# Designing a minibinder for a Vibrio response regulator

How can a small protein grip a surface that mixes exposed backbone, greasy side chains and charges? This site, on a Vibrio response regulator transcription factor, offers all three along a strand and its neighboring helices. Polar groups give up water on binding and need new partners, while nonpolar groups need a close fit.

Target sequence: MKCLVVDDHPIVGAAVKSTIGQLPYISAVDSEPSAEKALQLATSQHYDLLVLDVDLGDSNGFDFLTRIRARGYRGKVLFLSADKNAIHADTAMKLNANGFVYKSESLETLGGAIESILQGYSYFKFPHKDQQRQLGKPLSTREKMVLDYLIQGKGNADIAEVLSLSAKTVSTYKARILKKYNANNIVELITMLK

Starting binder: MSEEEEERRRRERLLALLIKVRRVLARGEEYSVVEEGNVRVEIRREEDGYVVAKIDVNGRKYILDATAEDIEDAIIYVVEFAENQ

Computed backbone of the complex, before any changes:
Amino acid sequence: MKCLVVDDHPIVGAAVKSTIGQLPYISAVDSEPSAEKALQLATSQHYDLLVLDVDLGDSNGFDFLTRIRARGYRGKVLFLSADKNAIHADTAMKLNANGFVYKSESLETLGGAIESILQGYSYFKFPHKDQQRQLGKPLSTREKMVLDYLIQGKGNADIAEVLSLSAKTVSTYKARILKKYNANNIVELITMLK
Amino acid sequence: MSEEEEERRRRERLLALLIKVRRVLARGEEYSVVEEGNVRVEIRREEDGYVVAKIDVNGRKYILDATAEDIEDAIIYVVEFAENQ
């Protein structure tokens, strides 16, 4: 099994490479801090597992995955995140990644997650609800403002007027809020929040 | 079968699963198995209040790692996601 680690912090990438290289069925591990060079490597060489940092500096690991899959990558994917953010785990799952763990996890946890992924499991670490509150909600400032008015029972037109937005823009924010809360409609959303 | 009827059956299975998961977690056993239709959940309590759930939904296999307080919501979220794939 051959692994590529993509993390724009070379010291972190080296530590992850060292840990993965100790696993008995890993024959080679490459570490590449440049997302652009990593795309070239993963296109020109065969990898069974990509270990992607969510935060790649000026870009992100989710965008990297989309780009590499467009170039034919079909192997396993594990995301690492410095942030304990529920939306990151949700995004990884919706992109059909094979796993998601935090950089703060022990090296034993990382090794166990990789072993499980290679055995055909999808491994997901979820943040504690209190830690989610510490990291803040995944809503943008505009989404929070729209949500406040939705809870009050205001319609799209009223919200658009109060916030100086178009009705289309309010509808877009509403759809994003519903998606982030995995709610089918406003009534369901309000029930979840009460 | 219509999409509306299939979705209703999925919601009913999800509710039945939720009730079973809550009952097992309330017992506080170290290891439990819950089954509902095409869903199987193995729940193992770990040290320091963490819970690991192994989930199988029609051959789609997941391992969830969360606190005991959060594991119920995580199980339901993942089962719903897997059924909509």

All structures and binding effects described here are computed, and none has been measured. Each round mutates the binder's parent sequence, meaning the best design so far. At the start, the binder's fourth strand pairs with the target's strand, and its second helix lies alongside.

## Round 1: Asp65Val

Binder Asp65 hydrogen-bonds to target Tyr123 and forms a salt bridge with Lys125. Should the Asp65Val variant bind worse than its parent?

No, it is predicted to bind better, and it becomes the parent sequence. Valine loses both polar links but keeps the packing against those residues and the backbone hydrogen bonds to target Phe124 and Phe126. Its preference for strands and lower cost of shedding water may outweigh the loss.

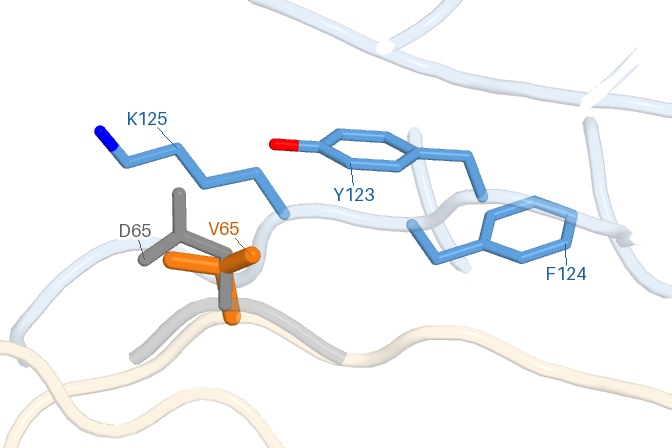
Asp65Val beside target Tyr123, Phe124 and Lys125, with the old side chain gray, the new one orange and the target's residues blue. Here and below, any dashes link polar atoms that lie close in one sampled model; the text follows the consensus of the predictions, so the two can differ.

## Round 2: Tyr50Val, Ile63Val and Asp70Leu

Binder Tyr50 rests on target Lys125, Ile63 lies against Tyr121 and Tyr123, and Asp70 grazes Pro127, His128 and Lys129. If we make Tyr50Val, Ile63Val and Asp70Leu, do we lose affinity?

Yes, predicted affinity falls. The binder shifts, with Val63 keeping its partners and Leu70 leaning on target His128 and Lys129. Val50 loses contact, a possible cause that this combination cannot isolate.

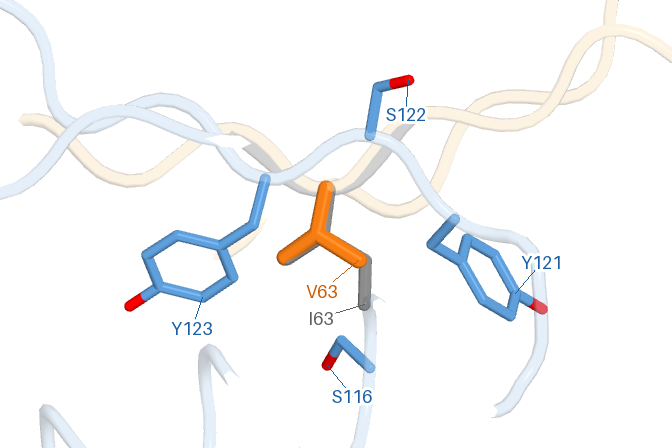
Ile63Val with target Ser116, Tyr121, Ser122 and Tyr123.

## Round 3: Lys61Pro, Tyr62His and Asp73Ser

Binder Lys61 touches target Tyr121 and pairs backbones with Ser122. Binder Tyr62 also meets Ser122, while Asp73 brushes target Lys129. Would you keep a variant with Lys61Pro, Tyr62His and Asp73Ser, or drop it?

Drop it; predicted binding suffers badly, and no reliable complex emerges. Proline lacks a backbone NH and may disrupt the strand pairing, though the other mutations could contribute.

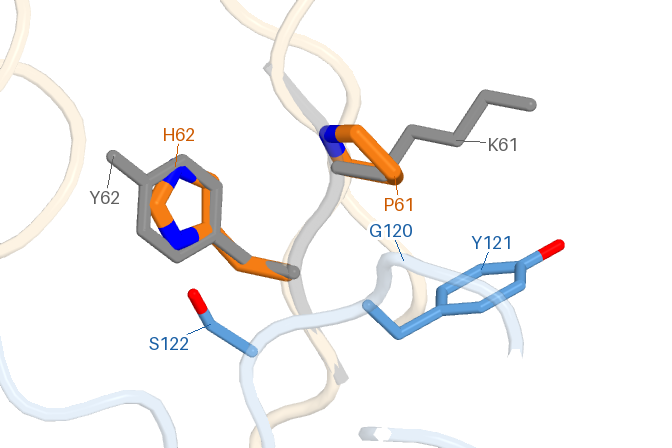
Lys61Pro and Tyr62His with target Gly120, Tyr121 and Ser122.

## Round 4: Lys54Leu

Binder Lys54, on the third strand, lies against target Tyr121. Should Lys54Leu bind worse than the parent?

Yes, it is expected to bind worse. Leucine only grazes the ring, which the longer, more flexible lysine probably reaches more easily.

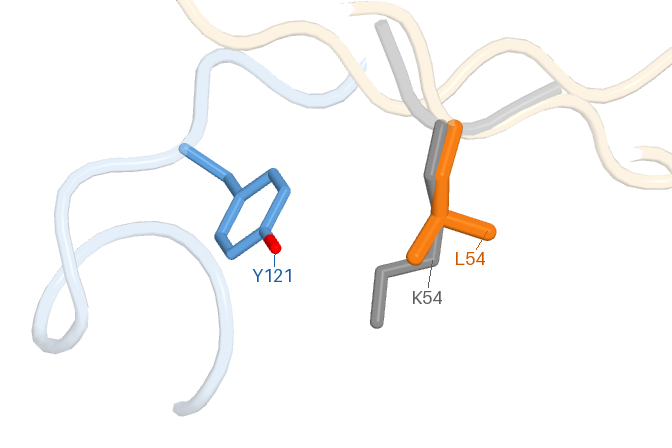
Lys54Leu beside target Tyr121.

## Round 5: Arg8Glu, Tyr50Asp and Phe81Asn

Binder Arg8 has no lasting target contact, Tyr50 touches target Lys125, and Phe81 covers Met93 and Lys94. Do Arg8Glu, Tyr50Asp and Phe81Asn cost affinity?

Yes, computed affinity drops, despite a new salt bridge from Asp50 to target Lys125 and a hydrogen bond from binder Gln85 to target Asn96. Asn81 keeps only Met93, and binder Lys54 leaves target Tyr121. The polar gains may not repay the loss of aromatic packing.

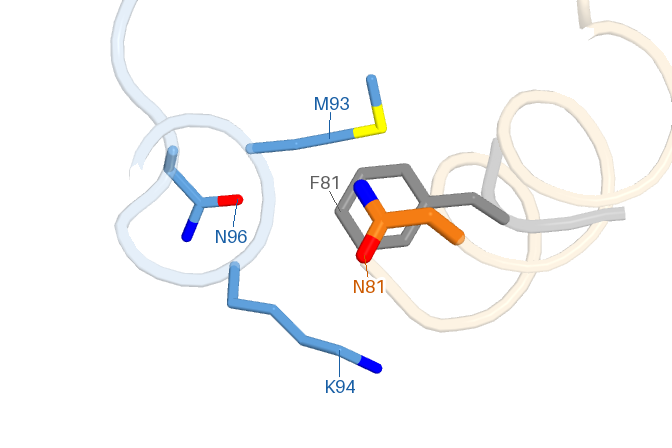
Phe81Asn with target Met93, Lys94 and Asn96.

## Round 6: Tyr62Arg

Binder Tyr62 sits in the pairing strand, against target Ser122. Would you keep Tyr62Arg or drop it?

Drop it; modelled binding is far worse, with no dependable placement on the target. The modest contact with Ser122 hardly explains so large an effect. Perhaps the ring also supports the binder's own strand and helix.

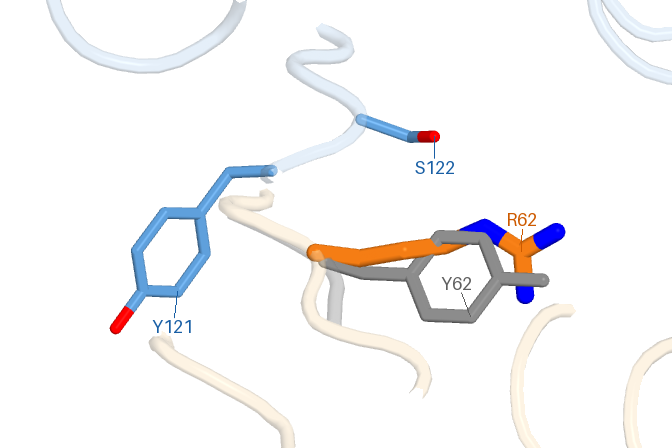
Tyr62Arg with target Tyr121 and Ser122.

## Round 7: Ile63Gly, Asp70Glu and Phe81Tyr

Binder Ile63 contacts target Tyr121 and Tyr123 and pairs backbones with Ser122 and Phe124. Binder Asp70 skims target Pro127 through Lys129, and Phe81 meets Met93 and Lys94. Should Ile63Gly, Asp70Glu and Phe81Tyr together weaken binding?

Yes, predicted binding is much weaker, and the binder's position becomes uncertain. Glycine is the likeliest suspect, since it removes a packing side chain and loosens the strand, but it is not tested alone.

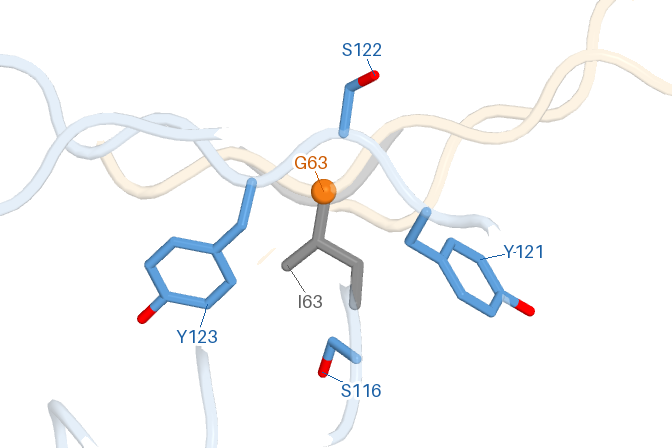
Ile63Gly with target Ser116, Tyr121, Ser122 and Tyr123.

## Round 8: Phe81Glu

Binder Phe81, late in the second helix, rests on target Met93 and Lys94. If we make Phe81Glu, do we lose affinity?

Yes, predicted affinity declines. Glutamate still touches Met93 but loses Lys94 and brings its negative charge near target Asp90. Repulsion and reduced packing probably both count against it.

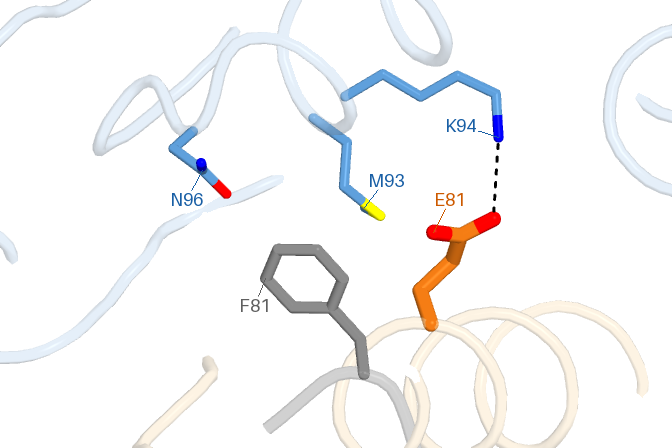
Phe81Glu with target Met93, Lys94 and Asn96.

## Round 9: Lys61Arg, Asp70Leu and Phe81Glu

Binder Lys61 meets target Tyr121 and Ser122, Asp70 lightly touches Pro127 through Lys129, and Phe81 covers Met93 and Lys94. Is a variant with Lys61Arg, Asp70Leu and Phe81Glu worth keeping?

No, drop it; computed binding suffers. In a shifted complex, Arg61 adds a hydrogen bond to the backbone of target Gln119 and Leu70 rests on Lys129, but Glu81 loses steady contact. The other changes apparently cannot offset a glutamate that is already unfavorable alone.

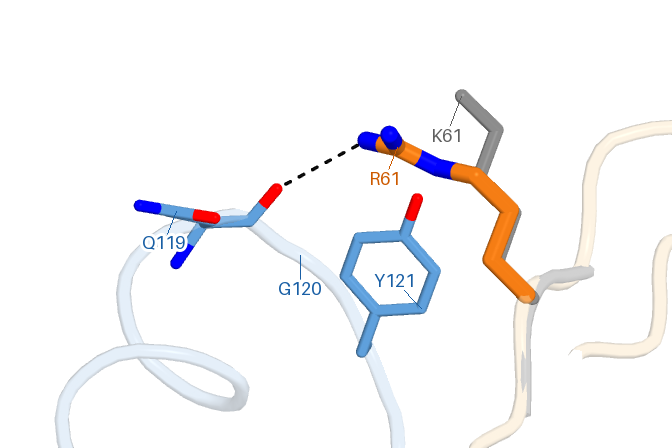
Lys61Arg with target Gln119, Gly120 and Tyr121.

## Round 10: Ile63Lys, Asp70Glu and Tyr77Arg

Binder Ile63 lies on target Tyr121 and Tyr123, and Asp70 brushes Pro127 through Lys129. Binder Tyr77 hydrogen-bonds to target Asp90 and touches Met93. Should Ile63Lys, Asp70Glu and Tyr77Arg bind worse than the parent?

No, predicted binding is about the same, so the parent stays. Lys63 preserves the packing and strand pairing and adds a hydrogen bond to target Ser116, while Glu70 meets Lys129. Arg77 forms a salt bridge with target Asp90 but leaves Met93. Gains and losses may cancel.

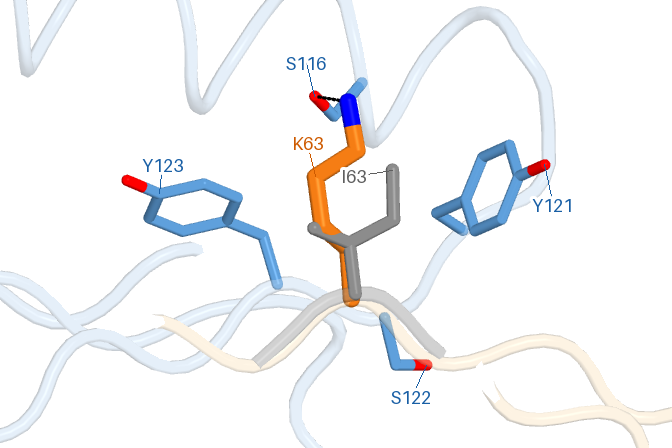
Ile63Lys with target Ser116, Tyr121, Ser122 and Tyr123.

## Round 11: Glu69Asp, Ile76Ser and Tyr77Leu

Binder Glu69 hydrogen-bonds to target His128, Ile76 makes no regular target contact, and Tyr77 engages Asp90 and Met93. Do we lose affinity with Glu69Asp, Ile76Ser and Tyr77Leu?

No, we gain predicted affinity, and all three enter the parent sequence. Asp69 only skims His128, and Ser76 stays off the target. Leu77 gives up the Asp90 hydrogen bond but nestles against target Met93 and Phe126. That nonpolar fit is a plausible cause, though the credit cannot be divided.

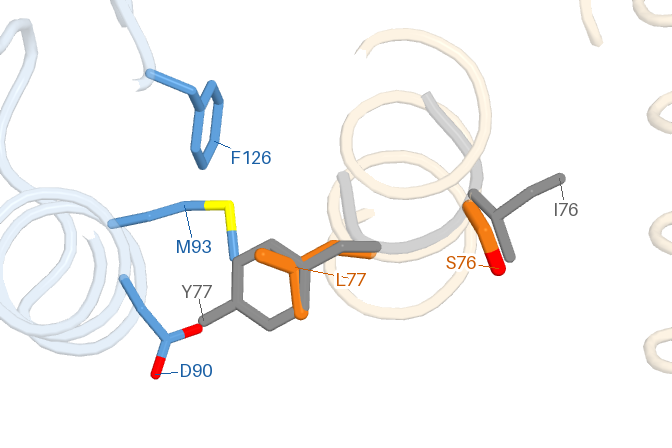
Tyr77Leu and Ile76Ser with target Asp90, Met93 and Phe126.

## Round 12: Arg13Asn, Asp70Gly and Phe81His

Binder Arg13 has no stable target contact. Binder Asp70 now forms a salt bridge with target Lys129 and a hydrogen bond to its backbone, and Phe81 covers Met93 and Lys94. Would you keep Arg13Asn, Asp70Gly and Phe81His, or drop them?

Keep them; modelled binding improves, and this becomes the parent. Asn13 remains out of contact, and Gly70 hardly meets Lys129. His81 stays against target Met93 and hydrogen-bonds to its backbone and to Asn96. A polar ring may suit this spot, although histidine is not tested alone.

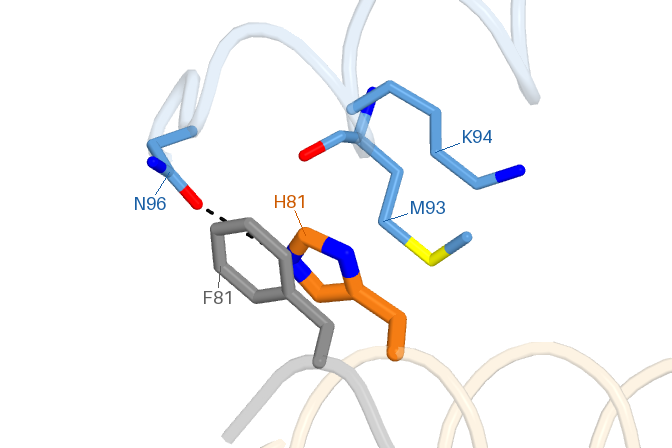
Phe81His with target Met93, Lys94 and Asn96.

## Round 13: Val78Met

Binder Val78, in the second helix, touches target Met93. Should Val78Met bind worse than the parent?

Yes, it is predicted to bind worse, even though methionine keeps Met93 and also reaches target Phe124. The longer side chain may crowd the space between helix and target.

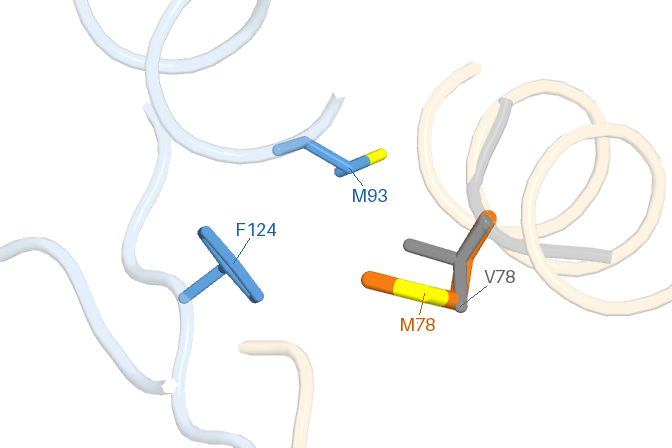
Val78Met with target Met93 and Phe124.

## Round 14: Tyr50Asn, Val65Tyr and Gly70Gln

Binder Tyr50 rests on target Lys125, Val65 contacts Tyr123 and Lys125, and Gly70 grazes Lys129. If we make Tyr50Asn, Val65Tyr and Gly70Gln, does affinity fall?

Yes, computed affinity falls sharply. Gln70 hydrogen-bonds to the backbone of target Pro127 and leans on Lys129, but Asn50 loses contact. Tyr65 keeps the backbone pairing and Lys125 while losing Tyr123. Poorer packing around these target strand residues may be responsible.

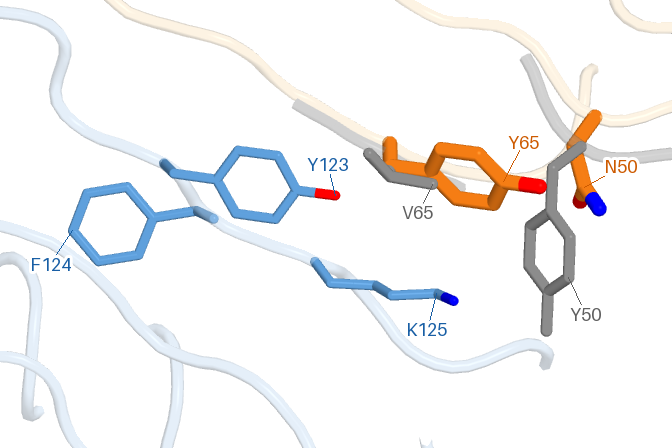
Val65Tyr and Tyr50Asn with target Tyr123, Phe124 and Lys125.

## Round 15: Tyr50Ser, Ile63Phe and Leu64Gln

Binder Tyr50 meets target Lys125, Ile63 lies on Tyr121 and Tyr123, and Leu64 brushes Phe124 and Phe126. Would you keep or drop a variant with Tyr50Ser, Ile63Phe and Leu64Gln?

Drop it; predicted binding is far poorer, and no trustworthy arrangement appears. Removing one ring, adding bulk to the pairing strand and placing a polar group near the target's phenylalanines could each do harm.

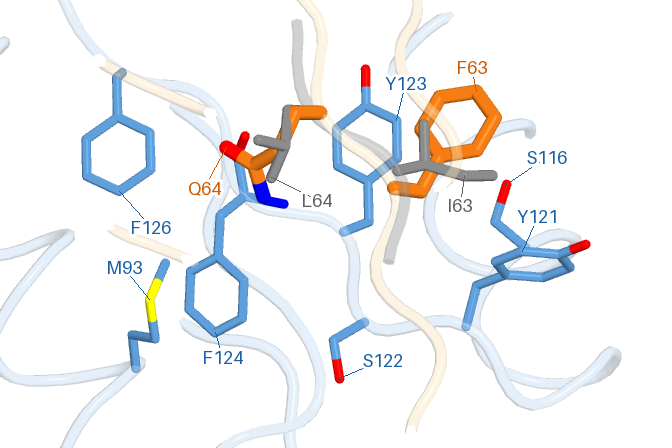
Ile63Phe and Leu64Gln with target Met93, Ser116, Tyr121, Ser122, Tyr123, Phe124 and Phe126.

## Round 16: Val78Ala

Binder Val78 sits against target Met93. Should Val78Ala bind worse than the parent?

No, it is expected to bind better, and it is carried forward. Alanine still touches Met93, and binder Leu77 now also reaches target Asp90. A small, helix-favoring residue may let the helix settle more comfortably, consistent with methionine faring worse here.

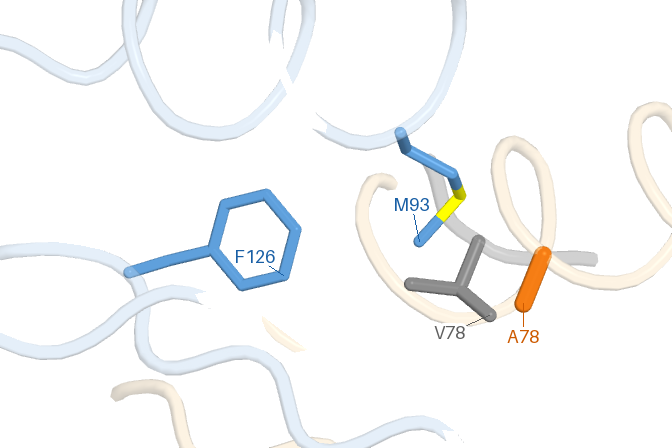
Val78Ala with target Met93 and Phe126.

## What this target wants

The best design is the round 16 variant, predicted to bind far better than the start, with a confidently modelled interface. It carries Arg13Asn, Asp65Val, Glu69Asp, Asp70Gly, Ile76Ser, Tyr77Leu, Val78Ala and Phe81His.

Final binder: MSEEEEERRRRENLLALLIKVRRVLARGEEYSVVEEGNVRVEIRREEDGYVVAKIDVNGRKYILVATADGIEDAISLAVEHAENQ

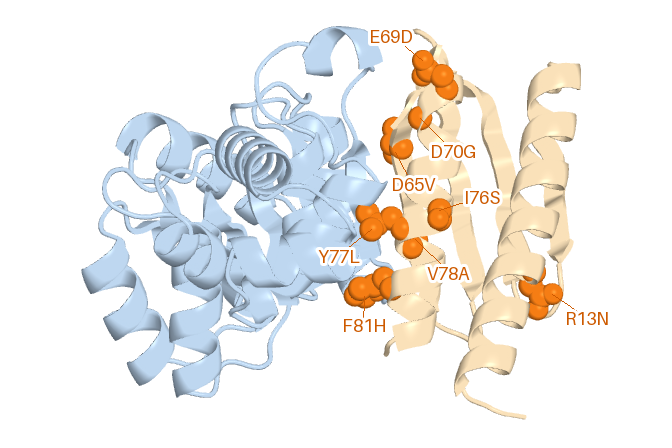
The whole final complex, with the target pale blue, the binder pale orange and side chains that differ from the start as orange spheres.

The predictions favor an intact strand whose binder positions 61, 63 and 65 pair backbones with target Ser122, Phe124 and Phe126. Lys61 and Ile63 cover target Tyr121, with Ile63 also meeting Tyr123, and a compact, nonpolar Val65 fits against Tyr123 and Lys125. Binder Tyr62 and Lys54 are best retained. So, tentatively, is Tyr50, whose replacements all fare worse but never come alone.

On the binder's helix, the predictions favor a small residue at 78 against target Met93. With less certainty, they favor leucine at 77 against Met93 and Phe126, and histidine at 81 for hydrogen bonds to Asn96 and the Met93 backbone. Binder Ala74 covers target Phe126, while Asp73 supplies a salt bridge to Lys129.

The predictions argue against arginine at binder position 62, a long side chain at 78, negative charge at 81 and, probably, proline or glycine in the pairing strand. Extra salt bridges and hydrogen bonds do not reliably improve modelled binding here, and are a poor reason to give up close packing.